# Mutating a minibinder against an IS200-like transposase domain

The target was a transposase IS200-like domain-containing protein from a Verrucomicrobiota bacterium, and the sequence used may represent a single domain of it.

Target sequence: MFQKYDPPLFFVTFCTANRRRIVASKCAHETLVAYGRNAIDHNIALGRYVIMPDHIHLFVAGDHKFDLGIWVRGLKRVVAAAVTGGRHEKDSAAETAAATTMRAISRIPRSPLSAGFWRRGFFDHLIRNGGSYSQKWNYVRDNPIRAGLVVSREEWPYQGEIVEIDHE

Starting minibinder, 69 residues: RMLRRYRRLSRRDRRLFRRYARYQFRRERRGRRFRRRLEREFDDVPIEVQMEFFDLLYDMREDDFDELR

Folding the sequences together gives this model.
């Protein structure tokens, strides 16, 4: 009865330790996309995102059972693992780690190299209306231009949208 | 640089940023009402200032928090 649907929408940002420029890559991007696609099965909608070299912006909505902290911690863990330990990517069952569910995240080994990957925590902010969503997305999608990495929005490859999030 | 950008904020905006950063960075356990009020105050500033707050938070290290004034 309550699934229809005004789930809270969160604007989320998290940053690498010491602002290391290590996440704007195909590997991190594919891992984020796989994580976001798997989240759909758990009523978690990862919407728009931008992966900068040293931080990630994203918008995510979930139902009333959604624990944002657990979900973000899982995303941080799988991205760090993929970026630091991506030497054997084709094991049969284990390779579904890129499509990791919340339950399966606890079974991913914690690598010592992953332990200093991210700054602790994340920043989140509740989006209260469609105007705020559009304003924040328009600002964030221009980050690669403001950083001097590209001259137009479409040139930045590490961005996208998994689930279209309805806002007003 | 983060501190230079921070100092270009107005006095009111710097005060709001410090309160918001303390909450976000230190993860203080406060009631839901306190969080909603702080987020509402955050949303009341112009969008450009809101995004500057996010950029500042992201550039900020734990050591920087004690230097905000």
């Amino acid at each position: 009865m309550f699934q229809k649907y005004d789930p809270p929408l969160f604007f989320v940002t998290f940053c690498t330790a010491n602002r290391r420029r290590i996440v704007a890559s195909k590997c991190a991007h594919e891992t984020l996309v796989a994580y976001g696609r798997n989240a759909i099965d758990h009523n978690i909608a990862l919407g728009r995102y931008v992966i900068m070299p040293d931080h990630i912006h994203l918008f995510v909505a979930g139902d009333h059972k959604f624990d944002l902290g657990i979900w973000v911690r899982g995303l941080k863990r799988v991205v760090a693992a993929a970026v630091t330990g991506g030497r054997h990517e084709k094991d049969s069952a284990a390779e579904t780690a890129a499509a990791t569910t919340m339950r399966a995240i606890s079974r991913i080994p914690r690598s010592p190299l992953s332990a200093g990957f991210w700054r602790r925590g994340f920043f989140d902010h509740l989006i209260r209306n469609g105007g705020s969503y559009s304003q924040k997305w328009n600002y964030v999608r221009d980050n690669p231009i403001r950083a001097g990495l590209v001259v137009s929005r479409e040139e930045w490859p590490y961005q996208g949208e998994i689930v279209e999030i309805d806002h007003e | 640089r983060m501190l230079r950008r921070y100092r270009r904020l107005s006095r009111r905006d710097r005060r709001l940023f410090r309160r918001y950063a303390r909450y976000q960075f230190r993860r203080e356990r406060r009631g839901r009402r306190f969080r909603r009020r702080l987020e509402r105050e955050f949303d009341d500033v112009p969008i450009e200032v809101q995004m500057e707050f996010f950029d500042l938070l992201y550039d900020m290290r734990e050591d920087d928090f004690d230097e905000l004034r």

The site centred on target strands carrying Phe11, Thr13, Cys15, His55, His57 and the run from Phe123 to Leu126. Beside them lay a helical face with Gln135, Lys136, Tyr139 and Val140, and loops with Arg19, Arg119, Phe122 and Arg128. The binder met this surface mainly through its second, third and fourth helices.

All structures and binding outcomes here were predicted from modelled interfaces, not measured. Each step mutated the best design so far, called the reference, and was compared with it.

## 1. Phe25Tyr

Given Phe25Tyr, the binder was predicted to bind the target about as well as before. Phe25, on helix 2, had only grazed target Arg119. Tyrosine formed a hydrogen bond to that arginine, and binder Tyr20 gained one to the backbone of target Asp124. Such bonds may do little more than replace bonds to water. The starting design remained the reference.

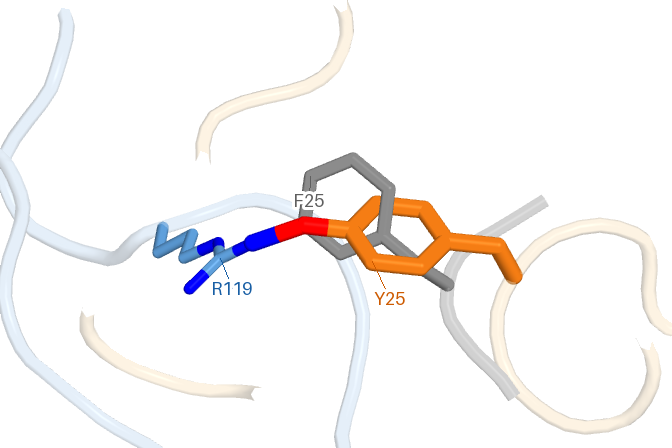
Phe25Tyr beside target Arg119, with the old side chain in gray, the new one in orange and target residues in blue. Here and below, any dashes link polar atoms that lie close in one sampled model; a bond that most other predictions lack is treated as absent in the text.

## 2. Asp55Thr

Asp55Thr likely left complex formation unaffected. Binder Asp55, on helix 4, had hydrogen-bonded to target Tyr139, whereas threonine made no lasting contact. That bond therefore seemed dispensable. The mutation was not kept.

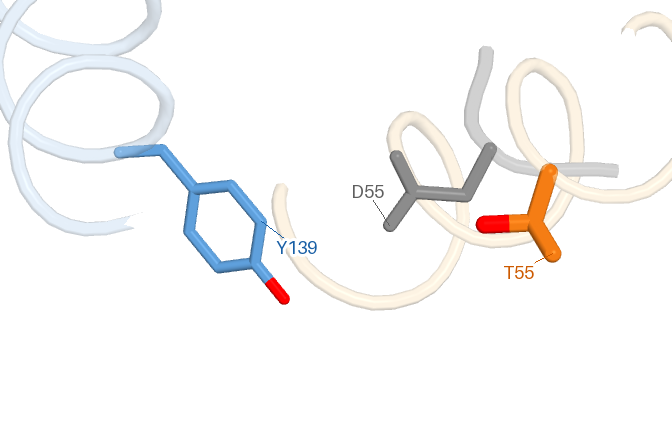
Asp55Thr with target Tyr139.

## 3. Arg36Pro/Leu57Ile

Carrying Arg36Pro/Leu57Ile, the binder was expected to attach with about equal firmness. Proline on helix 3 gave up a marginal contact with target Arg128. Isoleucine on helix 4 still packed against target Phe123 but lacked the backbone hydrogen bond that Leu57 had made to target Arg119. Binder Arg32 took over from Arg35 in pairing with target Asp124, so losses and gains may have balanced. Neither mutation was kept.

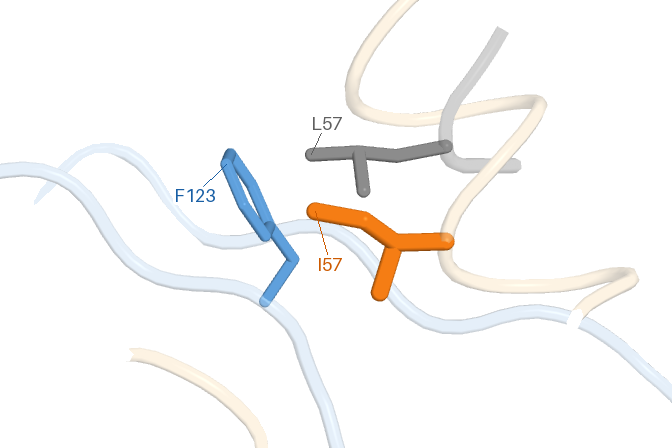
Leu57Ile with target Phe123.

## 4. Phe25Gly

With Phe25Gly included, the binder was predicted to underperform the reference. The faint contact with target Arg119 disappeared, and binder Tyr58 shifted away from target His55, though it gained other contacts. Since tyrosine had been tolerated at position 25, the ring may support local packing, or flexible glycine may have loosened helix 2. Phe25 stayed.

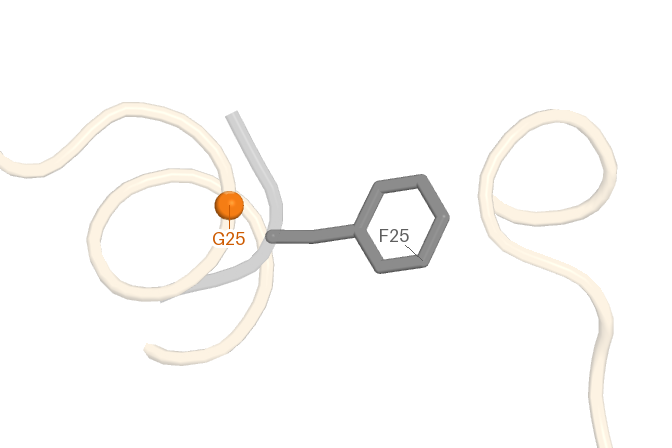
Phe25Gly, with the old binder laid onto the new pose and no target residue near enough to draw.

## 5. Asp59Asn

Given Asp59Asn, the binder was modelled as binding no differently. Asp59, at the end of helix 4, had hydrogen-bonded to target Arg19 through its backbone, and asparagine also made a hydrogen bond to that residue. A negative charge did not appear necessary here, and the reference stood.

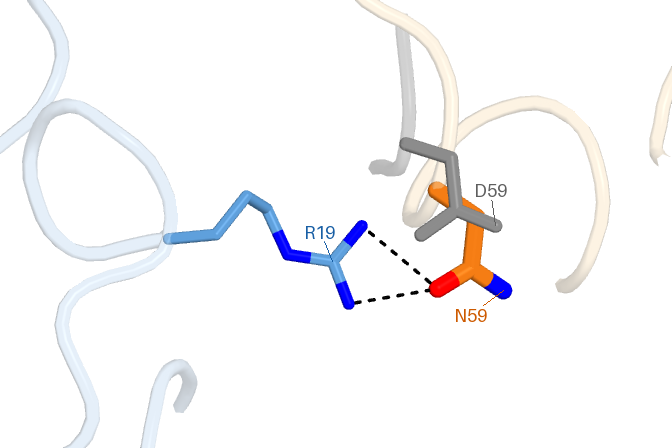
Asp59Asn with target Arg19.

## 6. Glu28Ile

Glu28Ile likely favored complex formation. Position 28 lay in the binder loop between helices 2 and 3, and neither side chain held a steady contact with the target, so direct contacts did not explain the gain. The branched, nonpolar isoleucine may have altered the loop's preferred shape. This variant became the reference.

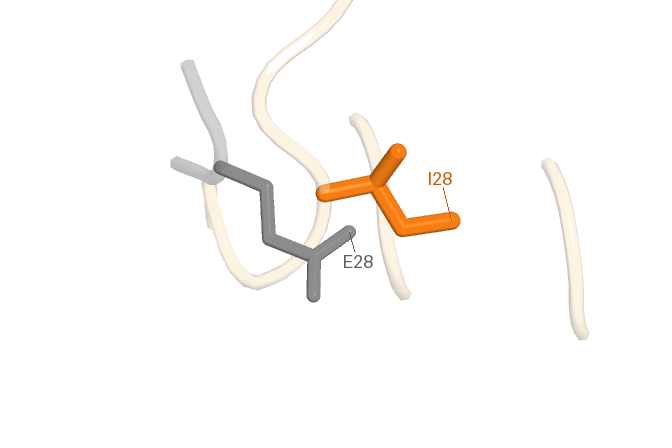
Glu28Ile, with no target residue near enough to draw.

## 7. Phe54His

Carrying Phe54His, the binder was predicted to attach less firmly. Phe54, in the middle of helix 4, packed against target Phe11, and histidine did the same. With the contact preserved, the likelier cause was polarity: burying an imidazole ring strips water from nitrogens that then need other partners. Phe54 was retained.

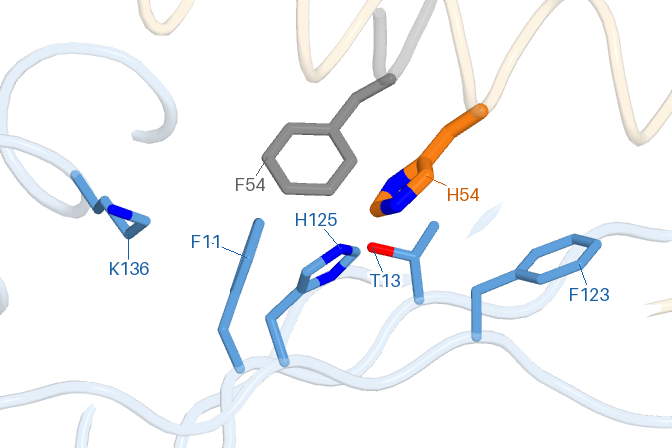
Phe54His among target Phe11, Thr13, Phe123, His125 and Lys136.

## 8. Phe42Met

With Phe42Met included, the binder was expected to fall behind the reference. Both side chains reached from helix 3 to target His125, but the surrounding packing thinned. Binder Tyr20 no longer lay against His125, despite a new hydrogen bond to the target Asp124 backbone. Binder Phe25 left target Phe123, and binder Tyr58 stopped packing against target Thr13. The rigid phenyl ring may brace its neighbours better than flexible methionine. The mutation was dropped.

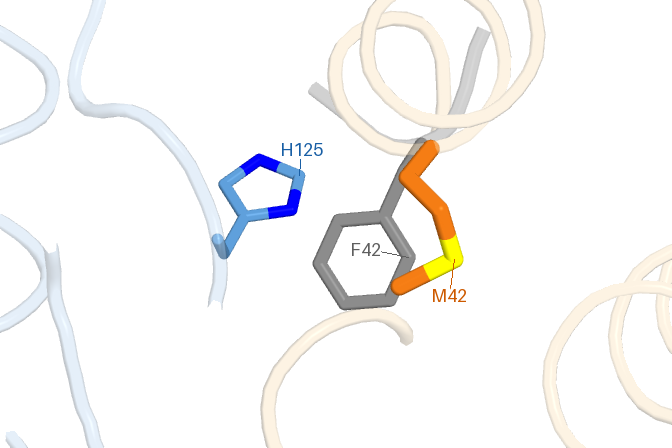
Phe42Met with target His125.

## 9. Phe54Leu

Given Phe54Leu, the binder was predicted to bind much as the reference did. Leucine packed against target Phe123 instead of Phe11. Binder Tyr20 and Phe42 also moved onto Phe123, while binder Phe25 left it. Read alongside the histidine result, this suggested that position 54 needed a hydrophobic side chain more than an aromatic one. The reference was unchanged.

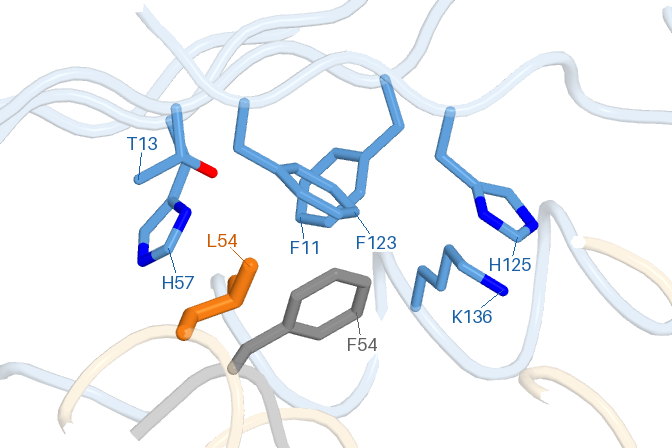
Phe54Leu among target Phe11, Thr13, His57, Phe123, His125 and Lys136.

## 10. Phe42Met/Ile47Val

Phe42Met/Ile47Val likely disfavored complex formation. Met42 still touched target His125, and the smaller Val47, on helix 4, kept isoleucine's contacts with target Gln135 and Lys136. As in step 8, binder Tyr20 and Phe25 lost their packing against target His125 and Phe123, respectively. Methionine alone had already lowered predicted binding, so valine could not be blamed, although it offered no rescue. Both were discarded.

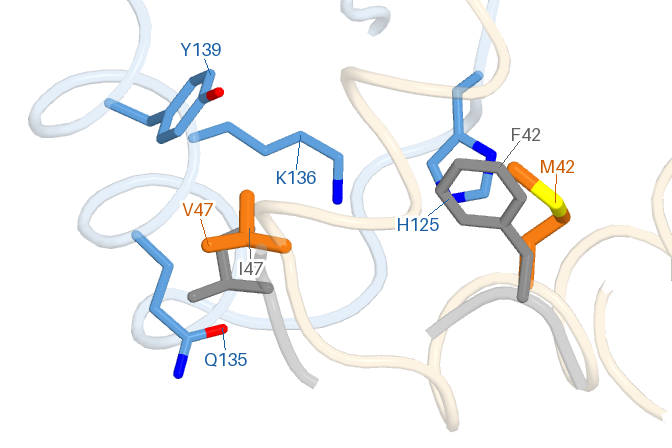
Phe42Met/Ile47Val with target His125, Gln135, Lys136 and Tyr139.

## 11. Arg35Lys/Tyr58Met

Carrying Arg35Lys/Tyr58Met, the binder was predicted to attach far more firmly. On helix 3, Lys35 preserved the salt bridge to target Asp124 and added a hydrogen bond to its backbone. On helix 4, Tyr58 had hydrogen-bonded to target Thr13 and packed against Thr13, Cys15, His57 and Phe123. Met58 lay against target Thr13, Cys15, Arg19 and His55, keeping the backbone bond to target Arg119.

Elsewhere, binder Phe54 gained target Phe123, binder Glu48 reached target Tyr139, and a like-charge approach between binder Arg40 and target Arg128 eased. Flexible methionine may have fitted the strand surface better than a rigid ring, but neither mutation was tested alone, so the credit belonged to the pair. Both entered the reference.

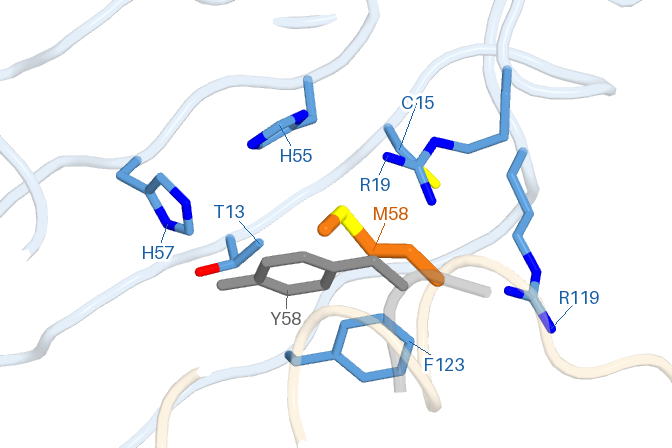
Tyr58Met among target Thr13, Cys15, Arg19, His55, His57, Arg119 and Phe123.

## 12. Arg40Asp/Asp59Asn

With Arg40Asp/Asp59Asn included, predicted binding tracked the reference closely. Arg40, on helix 3, had rested against target Arg128, and aspartate turned this into a salt bridge. Meanwhile, the salt bridge that Asp59 now made with target Arg19 became a hydrogen bond with asparagine. One ion pair may have offset the other, though further contacts also shifted, including loss of the bond from binder Tyr20 to target His125. Neither mutation was adopted.

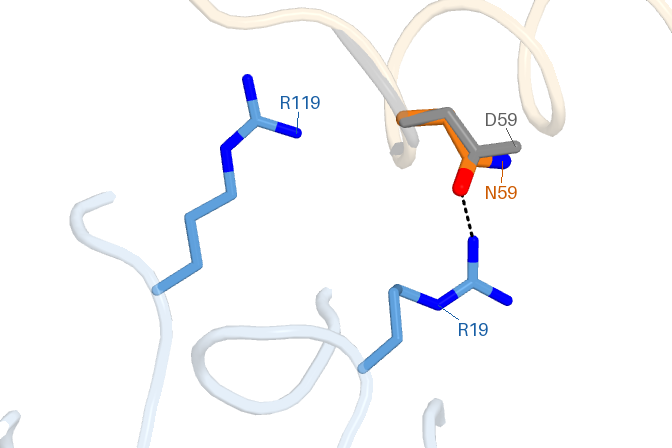
Asp59Asn with target Arg19 and Arg119.

## 13. Tyr20Asp

Given Tyr20Asp, the binder was predicted to bind far worse. Tyr20, on helix 2, had both hydrogen-bonded to target His125 and packed against it. The aspartate variant could not be placed reliably on the target, so its contacts were unknown. A short carboxylate would plausibly lose both roles while bringing negative charge toward target Asp124. Tyr20 stayed.

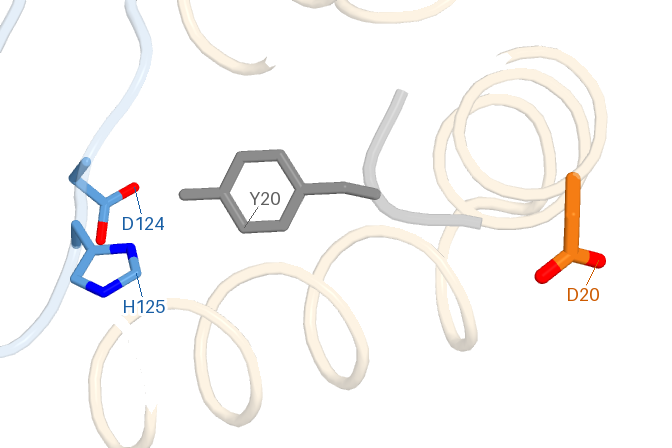
Tyr20Asp, with the variant laid onto the earlier design's pose, beside target Asp124 and His125.

## 14. Leu57Phe

Leu57Phe likely disfavored complex formation by a wide margin. Phenylalanine kept both leucine's packing against target Phe123 and its backbone bond to target Arg119. However, binder Phe25 lost Phe123, and binder Arg36 and Arg40 lost target Leu126 and Arg128. Isoleucine had been tolerated here as part of step 3, so the larger ring probably crowded the space and displaced other parts of the binder. It was not kept.

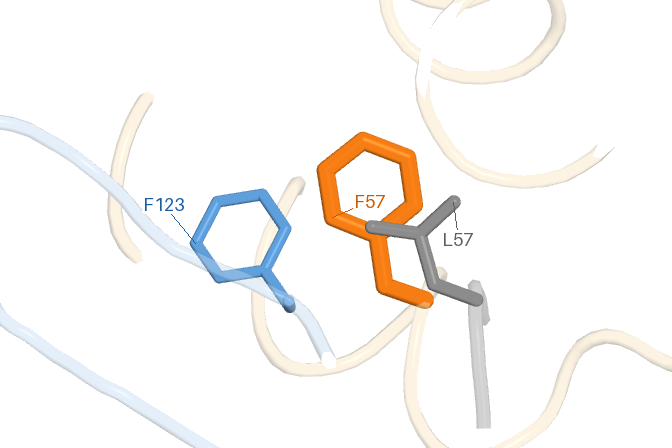
Leu57Phe with target Phe123.

## 15. Phe34Tyr

Carrying Phe34Tyr, the binder was expected to hold on about as firmly. Neither ring at this helix 3 position engaged the target consistently, leaving the added hydroxyl no evident role. Binder Gln24 lost its hydrogen bond to the target Asp124 backbone at no clear cost. The reference stood.

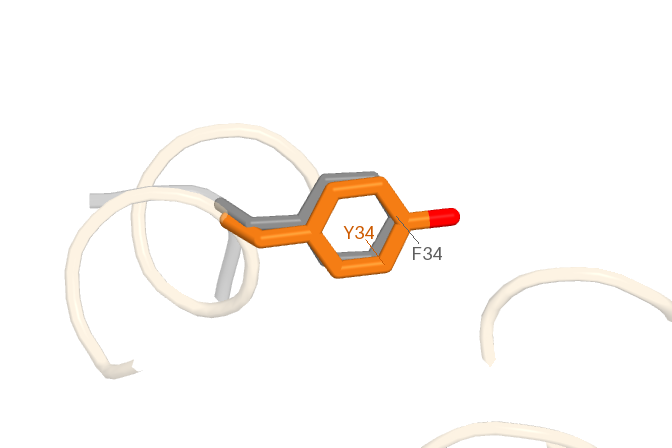
Phe34Tyr, with no target residue near enough to draw.

## 16. Glu39Leu

With Glu39Leu included, the binder was predicted to outbind the reference. Glu39, on helix 3, had packed against target His125 and Leu126 and hydrogen-bonded to the Leu126 backbone, but it also held its negative charge close to target Asp124. Leucine packed only against His125. Binder Met58 gained target Phe123, while binder Lys35 lost its salt bridge to Asp124. Relief of repulsion, together with a nonpolar surface against His125, probably outweighed the lost polar contacts. This variant became the reference.

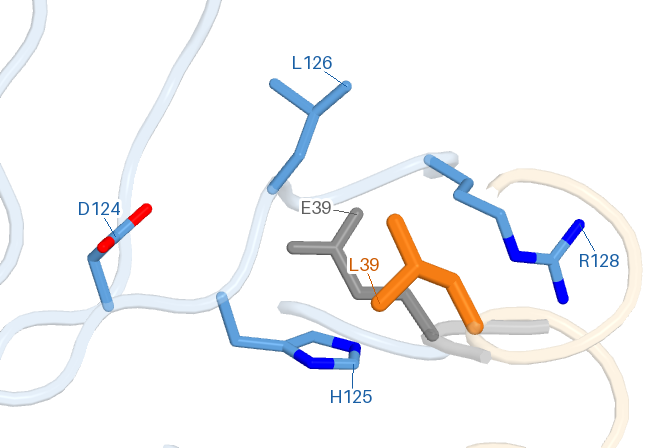
Glu39Leu with target Asp124, His125, Leu126 and Arg128.

## 17. Tyr20His/Gln24Trp

Given Tyr20His/Gln24Trp, the binder was modelled as binding far worse. Tyr20 had held target His125, while Gln24, a turn further along helix 2, had packed against target Phe123 and bonded to the Asp124 backbone. Neither replacement kept a steady contact. The pose shifted, and binder Phe25 and Leu57 came away from Phe123. Histidine may have been too short or tryptophan too bulky, but their effects could not be separated. Both were dropped.

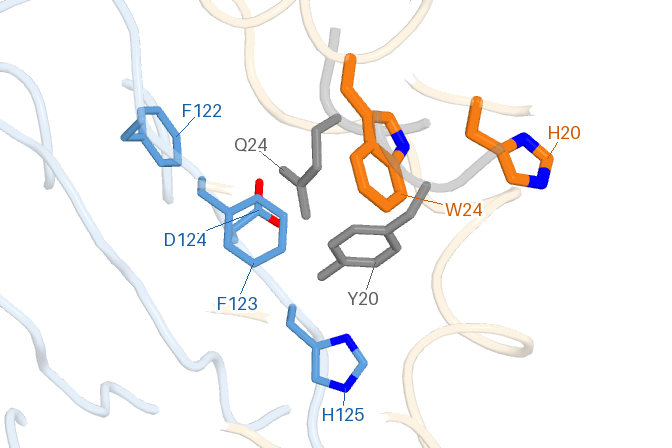
Tyr20His/Gln24Trp with target Phe122, Phe123, Asp124 and His125.

## The final design

The best design was the reference from step 16, carrying Glu28Ile/Arg35Lys/Glu39Leu/Tyr58Met. Its interface was modelled with confidence, and its predicted binding was far better than that of the starting design.

Final sequence: RMLRRYRRLSRRDRRLFRRYARYQFRRIRRGRRFKRRLLREFDDVPIEVQMEFFDLLMDMREDDFDELR

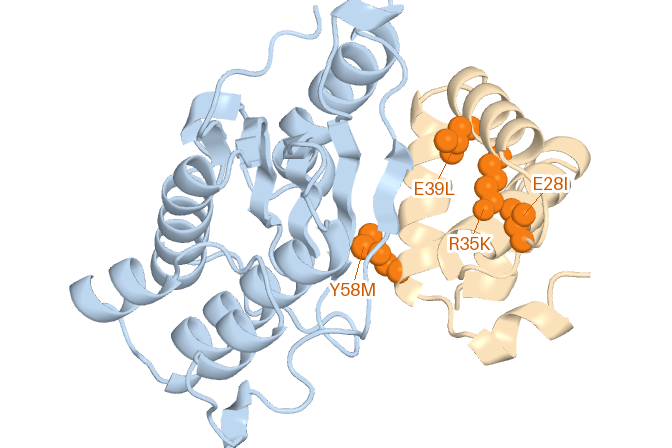
The final complex, with the target in pale blue, the binder in pale orange and side chains that differ from the start as orange spheres.

## What the predictions favored

The models favored close, mostly nonpolar packing around target Phe123 and His125. At His125, this meant tyrosine at binder position 20 for both a ring and a hydrogen bond, phenylalanine at 42, and leucine rather than glutamate at 39. Around Phe123, it meant a leucine-sized residue at 57, a hydrophobic one at 54 and a ring at 25, with Gln24 bonding to the adjacent target backbone.

Binder Met58 covered target Thr13, Cys15 and His55 and was favored together with Lys35, while Ile28 helped without a steady contact of its own. Binder Ile47 and Met51 lay against the target helix, and Asp43 and Gln50 engaged its Lys136, though the individual contributions of these residues were not isolated.

Adding or removing polar contacts at binder positions 25, 55 and 59 made little predicted difference. The predictions argued against acidic side chains near target Asp124, replacement of binder Tyr20, glycine at 25, methionine at 42, histidine at 54 and a bulky ring at 57.